The target was a bacterial SufBD core domain-containing protein, from the SUF system that assembles iron-sulfur clusters. Its site consisted of β-strands with edges available for backbone pairing, the adjoining loops, and a helical flank bearing hydrophobic side chains.

Target sequence: MNLHIGSRYSRFESLSRLIGEGGRSDLLAVAVAKKQQEFDARTLQDHVSPHTASDLLYKNALDDRARTIFGGLIRVEPHAHFTDAYQKVRNLLLSDDAEANSMPGLEILADNVRCTHGATSGQLDEDELFYLRTRGIPVSVAQRLIVTGFLDEVIQRLNHPAIGDHVHRLIEEKSAA

The starting design was a 68-residue minibinder: MTVRVDVTVYREDDDNGDATVVIVVASIVEDDDGDYLLVVAIHIFRSGGGKGVEQTIRVDDRLFEFRF

Structure prediction before any mutation:
């Protein structure tokens, strides 16, 4: 018996090539997955010219048996000196069966390069959930509040009111379902 | 199954000729029960006085290419 009924898979690929000296590329992303949904994200921040910078912040909220894979490559090409690159992936696991896998990669072929990778996964803080419930908030609402707050950091990092409001509405609509 | 991919591009030039480009990609993949996968990706590019970014984005079988 194949148990794929209700399973959905999506793949996101992003290739940024910084060919102009002094350029900067920031990638901010959120994903919300439930049931047996699977999300595969592959990114490449390719520093082609010197004095370039890149930054990446991915946040995933995963419930049920949802799974994510993140494969993030930072490439610094020959002679692309003075590169700054940073990647951070944070996963909020809302169930014991949810899974997040991060596979960072570096290919550094130049001098004076600063690169940092960070990936963390955490479950809901039971103390925070309990506190909200003592305030009369039902469990499902309390969980939604925590997820929304976790994801909202990405919007705040954007620091663009019009775009931020649009993204916030998308997240709220997903969470209200 | 319903798949929606929305791509929005914002561009702002300053007085020095530096440009900021923001690409917002929102992907919603719904199943028949109304549950869905939500992905929002925001690409922010800033030039340091010279243009030169090539950006490729693929969501499933949808391909988007940009040059600035």
């Amino acid at each position: 018996m194949n148990l794929h009924i209700g399973s959905r898979y999506s793949r996101f690929e992003s290739l940024s090539r910084l060919i102009g000296e002094g350029g900067r590329s920031d990638l901010l992303a959120v994903a919300v997955a439930k049931k047996q949904q699977e999300f595969d994200a592959r990114t490449l921040q390719d520093h082609v010219s010197p004095h370039t910078a890149s930054d990446l912040l991915y946040k995933n909220a995963l419930d049920d048996r949802a799974r994510t894979i993140f494969g993030g490559l930072i490439r610094v090409e020959p002679h692309a000196h003075f590169t700054d690159a940073y990647q951070k992936v944070r996963n909020l696991l809302l169930s014991d069966d949810a899974e997040a896998n991060s596979m960072p990669g570096l290919e550094i072929l130049a001098d004076n390069v600063r690169c940092t990778h960070g990936a963390t996964s955490g479950q809901l803080d039971e103390d925070e959930l309990f506190y909200l419930r003592t305030r009369g908030i039902p469990v499902s609402v309390a969980q939604r509040l925590i997820v929304t707050g976790f994801l909202d950091e990405v919007i705040q990092r954007l620091n663009h009111p019009a775009i931020g409001d649009h993204v916030h509405r998308l997240i709220e609509e997903k969470s209200a379902a | 199954m319903t798949v929606r991919v929305d791509v929005t591009v914002y561009r702002e030039d300053d007085d020095n000729g530096d440009a900021t480009v923001v690409i917002v990609v929102a992907s919603i993949v719904e199943d028949d029960d109304g549950d869905y996968l939500l992905v929002v990706a925001i690409h922010i590019f800033r030039s340091g006085g010279g243009k030169g970014v090539e950006q490729t984005i693929r969501v499933d079988d949808r391909l988007f290419e940009f040059r600035f």

Every structure and binding outcome described here was computed rather than measured. Each mutant was compared with the parent sequence, meaning the best design up to that point.

## Mutant 1: D31Y and V39I

The binder's loop residue Asp31 lay against target Arg8, while Val39, in its third strand, touched target Phe39. Together, D31Y and V39I were predicted to be tolerated, without a gain, and the parent sequence stayed. Tyr31 still met Arg8, and the longer Ile39 reached target Phe12 as well as Phe39. Binder Leu38 lost its contact with target Ile171, which may have offset the added packing.

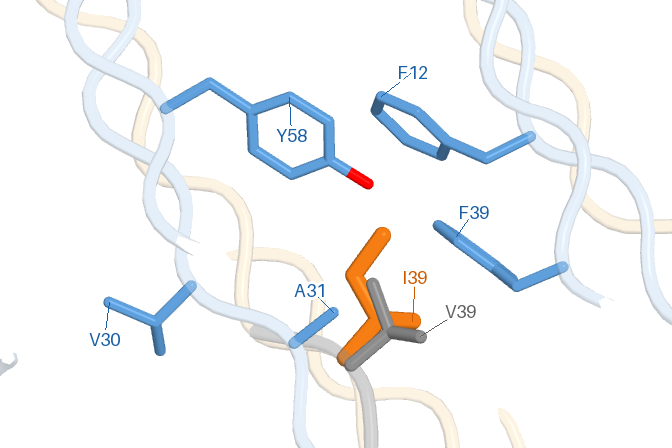
V39I among target Phe12, Val30 and Phe39, with the old side chain gray, the new one orange and target residues blue. Dashes in these pictures mark polar contacts in a single prediction; the text follows the consensus of the predictions, so the two can differ.

## Mutant 2: M1S and G48P

These swaps altered binder loops, where Met1 rested on target Arg8 and Gly48 only grazed the target's Glu21 to Gly23. The predicted effect was strongly positive, and this mutant became the parent sequence. Ser1 hydrogen-bonded to Arg8, and Pro48 settled against target Gly22. Proline restricts the backbone and may have steadied its loop, but neither swap was tried alone, so the credit belongs to the pair.

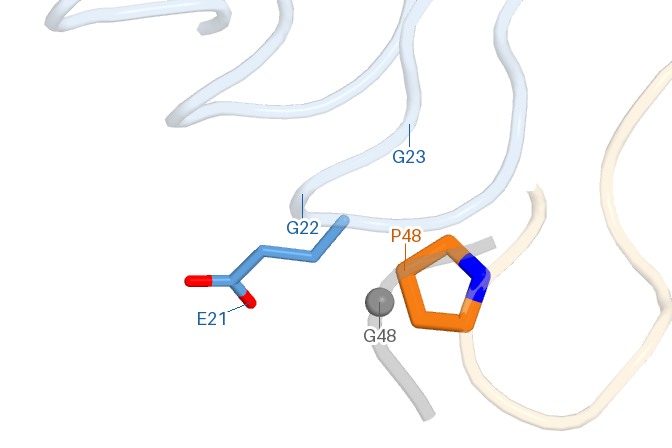
G48P beside target Glu21, Gly22 and Gly23.

## Mutant 3: Y10F and D60G

Binder Tyr10 touched target Ile163, and binder Asp60 hydrogen-bonded to target Ser10 and Arg11. The calculation was indifferent to Y10F with D60G, and neither was kept. Phe10 preserved the Ile163 contact, while Gly60 retained only the backbone pairing with Arg11. The bond from binder Ser1 to target Arg8 also vanished, suggesting that these exposed side-chain hydrogen bonds were dispensable.

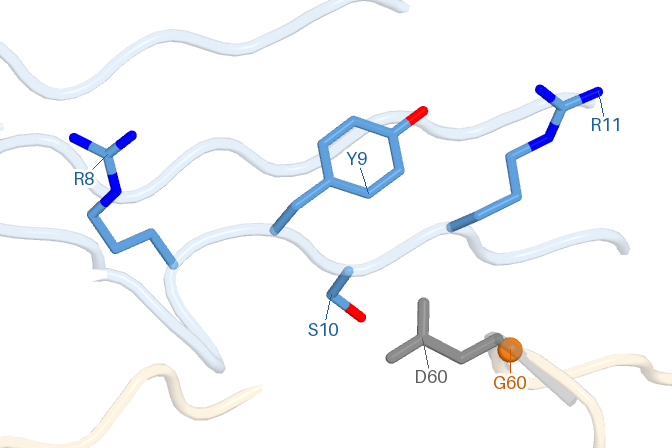
D60G near target Ser10 and Arg11.

## Mutant 4: L37I and V39P

In the binder's third strand, Leu37 contacted target Ala33 and Val39 contacted target Phe39. With both swapped, the design was less likely to bind, by the model, and was set aside. Ile37 now met target Tyr9, Gln37 and Phe39, and Pro39 still touched Phe39. Proline lacks an amide hydrogen and fits β-strands poorly, a plausible cause, although L37I may have contributed.

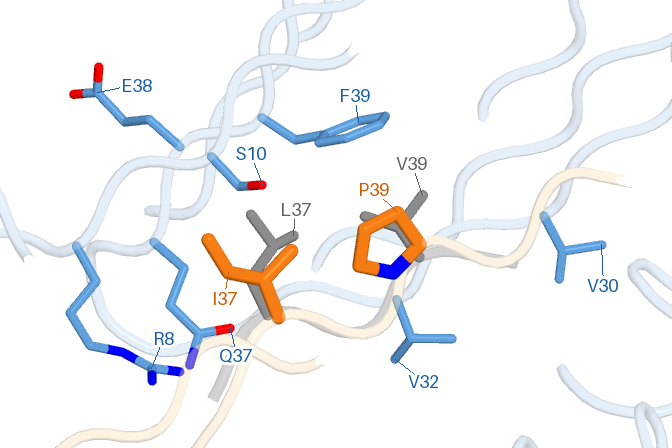
L37I and V39P with target Val32, Gln37 and Phe39.

## Mutant 5: H43Q

Further along that strand, His43 hydrogen-bonded to target Ser14 and leaned on target Leu27. H43Q was disfavored by the calculation, so histidine stayed. Gln43 kept both contacts and added hydrogen bonds to the target's Ser25 and Asp26 backbone. The contacts did not explain the decline, though a flexible glutamine may cost more to fix in place than a ring.

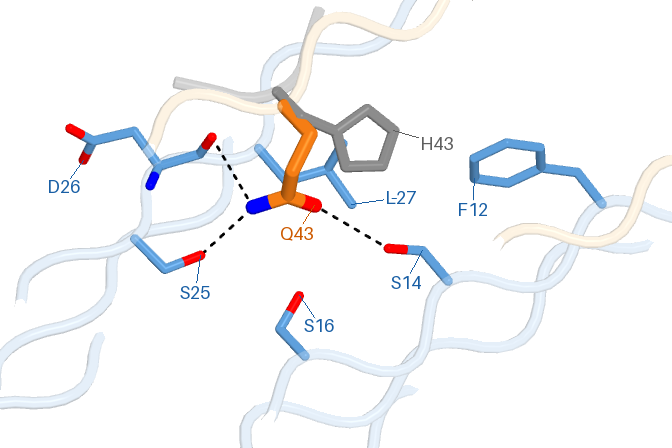
H43Q among target Ser14, Ser25, Asp26 and Leu27.

## Mutant 6: F45Y

Binder Phe45, also in the third strand, lay against target Ser25. Adding a hydroxyl through F45Y was predicted to be damaging, and the swap was dropped. Tyr45 gained a hydrogen bond to target Ser16 and touched target Leu18. However, binder Pro48 left target Gly22, and binder Asp33 lost its salt bridge to target Lys35, so accommodating the hydroxyl may have disturbed the fit elsewhere.

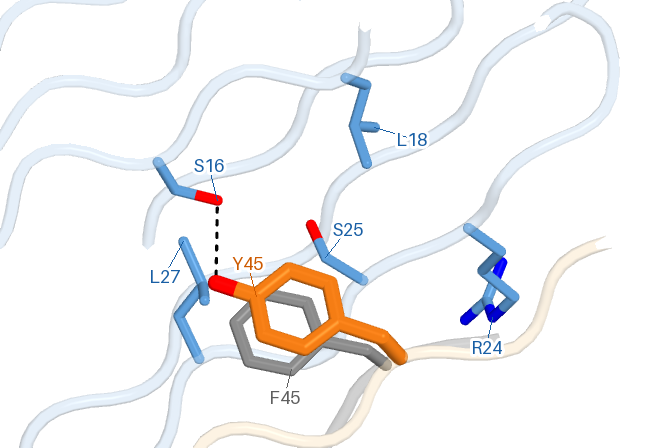
F45Y beside target Ser16, Leu18 and Ser25.

## Mutant 7: V59D

Val59, in the binder's fourth strand, rested on target Phe12. V59D had a negative predicted effect, leaving the parent sequence unchanged. Asp59 remained against the ring, where a carboxylate would probably give up water without finding a polar partner. Aspartate also forms strands less readily than valine.

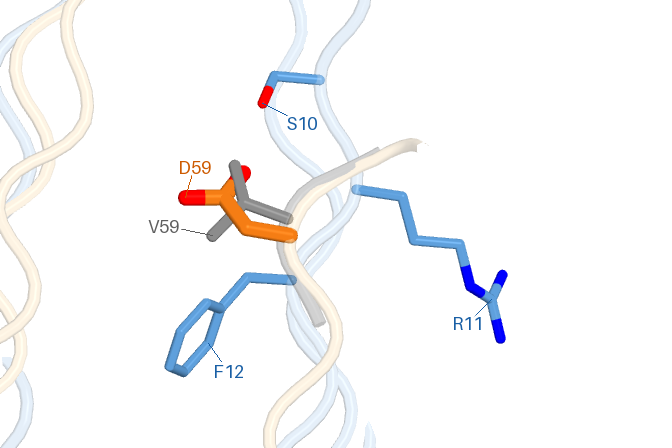
V59D near target Ser10, Arg11 and Phe12.

## Mutant 8: D6R and H43Q

Asp6, in the binder's first strand, only brushed target Leu170, whereas binder His43 engaged target Ser14 and Leu27. The calculation disfavored the combined swaps, and they were discarded. Arg6 made just a glancing contact with target His166, and Gln43 again formed its extra hydrogen bonds. Because H43Q had been unfavorable alone, the simplest reading was that D6R failed to rescue it.

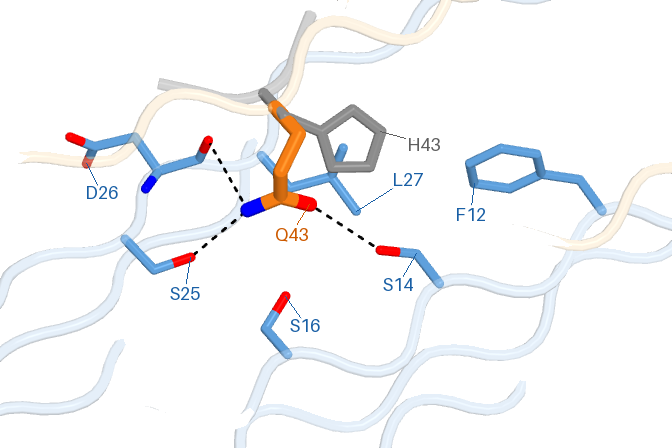
H43Q in the double mutant, with target Ser14, Ser25, Asp26 and Leu27.

## Mutant 9: F45W

This swap enlarged the ring of binder Phe45, the neighbor of target Ser25. By the model, the mutant was less likely to bind, and phenylalanine remained. Trp45 spread across target Ser16, Leu18 and Ser25. Broader contact brought no benefit, perhaps because the bulky indole fitted this stretch less comfortably.

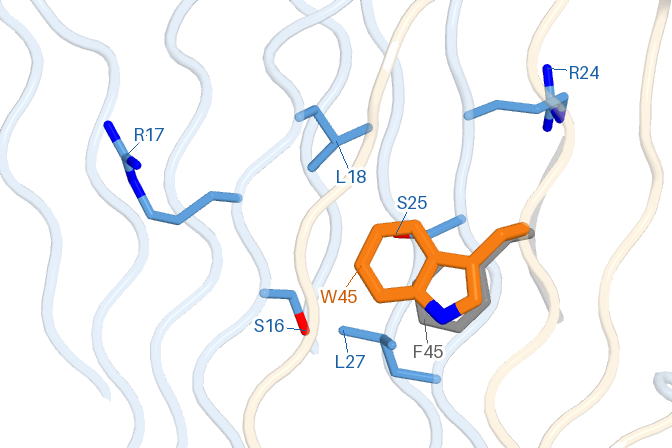
F45W with target Ser16, Leu18 and Ser25.

## Mutant 10: Y10F and Y36D

Binder Tyr10 contacted target Ile163, while Tyr36, in the third strand, touched target Lys174 and made a backbone hydrogen bond to target Gln37. The predicted effect of swapping both was neutral, and the parent sequence stood. Phe10 touched target Ile163 and His166. Asp36 formed salt bridges with target Lys34 and Lys35 and hydrogen-bonded to Gln37. An acid complements that basic loop, but exposed salt bridges compete with water and may merely have replaced the lost aromatic packing.

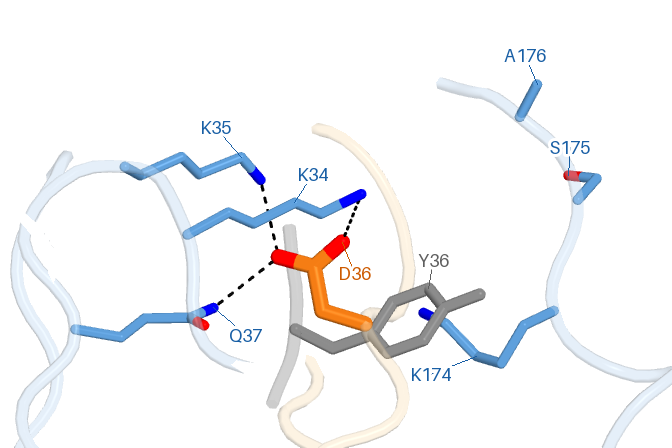
Y36D among target Lys34, Lys35, Gln37 and Lys174.

## Mutant 11: L38I and F45S

Binder Leu38 paired its backbone with target Val32, and binder Phe45 covered target Ser25. The two swaps together were predicted to be damaging and were not retained. Ile38 maintained the pairing and touched target Lys174, while Ser45 hydrogen-bonded to Ser25. A small polar group was probably a poor substitute for the phenyl ring, though its effect could not be separated from that of L38I.

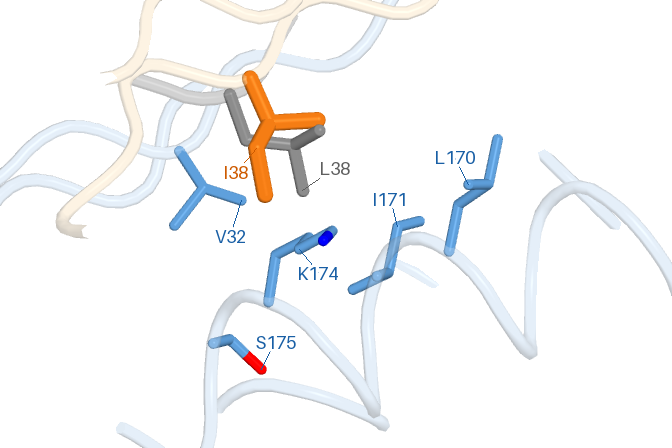
L38I near target Val32, Ile171 and Lys174.

## Mutant 12: F45R

Here a long, charged side chain replaced binder Phe45 over target Ser25. The calculation strongly disfavored F45R, and it was dropped. The binder shifted, with Arg45 pairing its backbone to target Arg24. Binder Leu37 replaced Leu38 as the partner of target Val32, and binder Val40 lost its pairing with target Val30. This suggested that the strand had slipped out of register, possibly to avoid burying the charge.

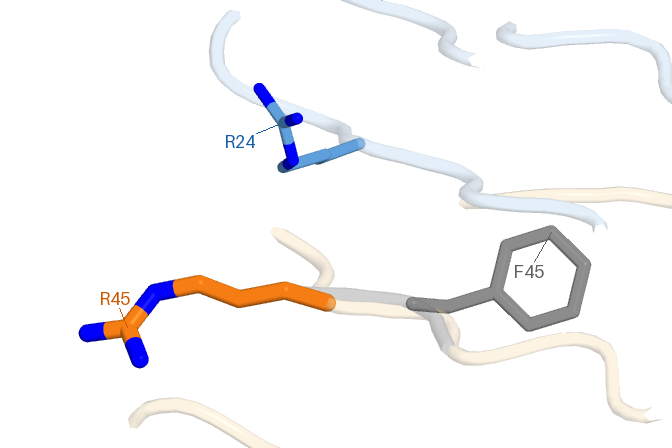
F45R beside target Arg24, with the old binder laid onto the new pose.

## Mutant 13: S27I

Ser27, in the binder's second strand, had no consistent contact with the target. S27I was predicted to be advantageous and entered the parent sequence. Ile27 reached target Phe12, while binder Tyr36 gained backbone pairing with target Lys34 and contact with Lys35. Isoleucine probably helped by covering the aromatic ring with nonpolar surface, and its branched shape also suits a strand.

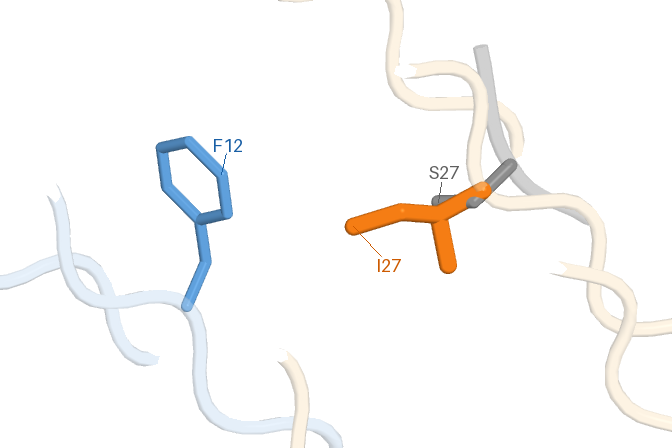
S27I next to target Phe12.

## Mutant 14: V22I and S47L

Binder Val22, in the second strand, scarcely reached target Ile163, and Ser47, at the end of the third, had no stable target partner. The pair of swaps was favored by the calculation, and both were carried forward. Ile22 now packed against Ile163, and binder Ile44 gained contact with target Leu28. The added carbon at position 22 may have closed a gap. Leu47 still lacked a steady contact but could have stabilized its strand, so either swap might have contributed.

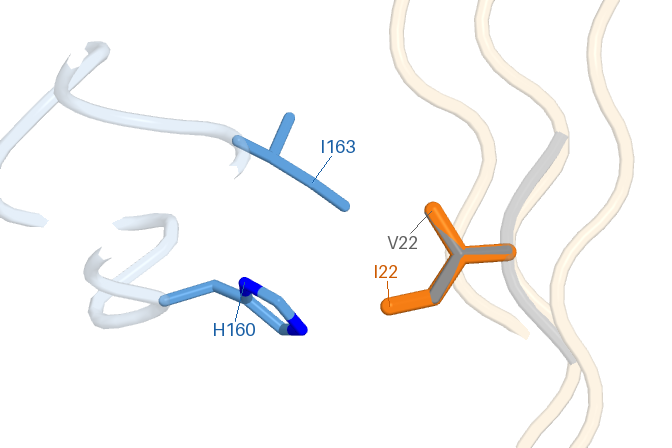
V22I near target His160 and Ile163.

## Mutant 15: S1Y and Q55Y

Binder Ser1 hydrogen-bonded to target Arg8, and Gln55, in the fourth strand, to the target's Ser14, Ser16 and Leu15 backbone. With tyrosine at both positions, the predicted effect was negative, and the parent sequence was retained. Tyr1 lay against Arg8 and Tyr55 against Leu15 and Ser16, without those hydrogen bonds. Losing the glutamine's network seemed the likelier cause, since the Ser1 bond had disappeared harmlessly before, but neither swap was isolated.

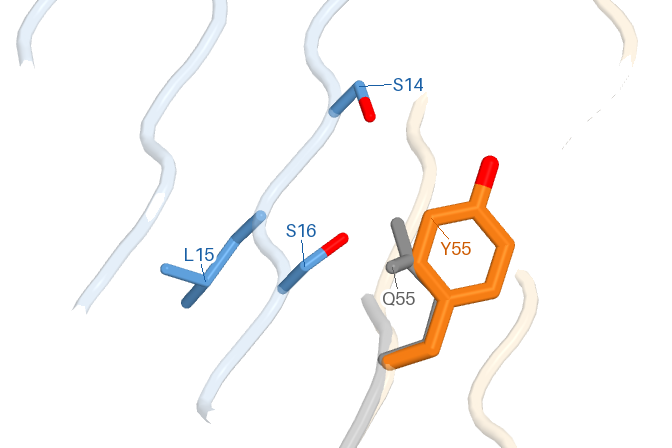
Q55Y alongside target Ser14, Leu15 and Ser16.

## What the predictions favored

The best design was mutant 14, carrying M1S, V22I, S27I, S47L and G48P. By the model, it was far more likely to bind than the start, and its interface was predicted with confidence.

Final sequence: STVRVDVTVYREDDDNGDATVIIVVAIIVEDDDGDYLLVVAIHIFRLPGGKGVEQTIRVDDRLFEFRF

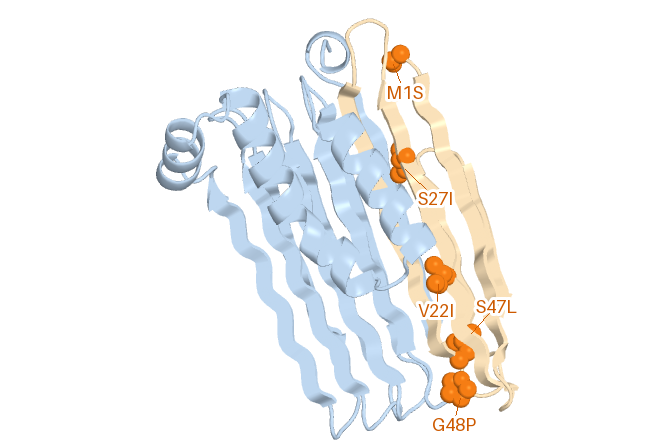
The whole final complex, with the target pale blue, the binder pale orange and side chains that differ from the start as orange spheres.

The modelled interface rested on backbone pairing. Binder positions 38, 40, 42, 44 and 46 ran along the target from Val32 to Arg24, and positions 52, 54, 56, 58 and 60 from Gly20 to Arg11. Binder Glu54 and Arg58 added salt bridges to target Arg17 and Glu13.

Around this frame, the predictions favored branched hydrophobic side chains: binder Ile27 and Val59 near target Phe12, Val39 against target Phe39, and Ile22, introduced with Leu47, against target Ile163. In the binder's loops they favored Ser1 and Pro48 as a pair. Facing the target's serine-rich patch, they preferred histidine at 43, phenylalanine at 45 and probably a hydrogen-bonding glutamine at 55.

The predictions argued against aspartate at binder position 59, against bulkier, more polar or especially positively charged replacements for Phe45, and tentatively against proline within a pairing strand. They favored filling nonpolar gaps while preserving strand register, whereas extra side-chain hydrogen bonds or salt bridges were no assurance of a gain.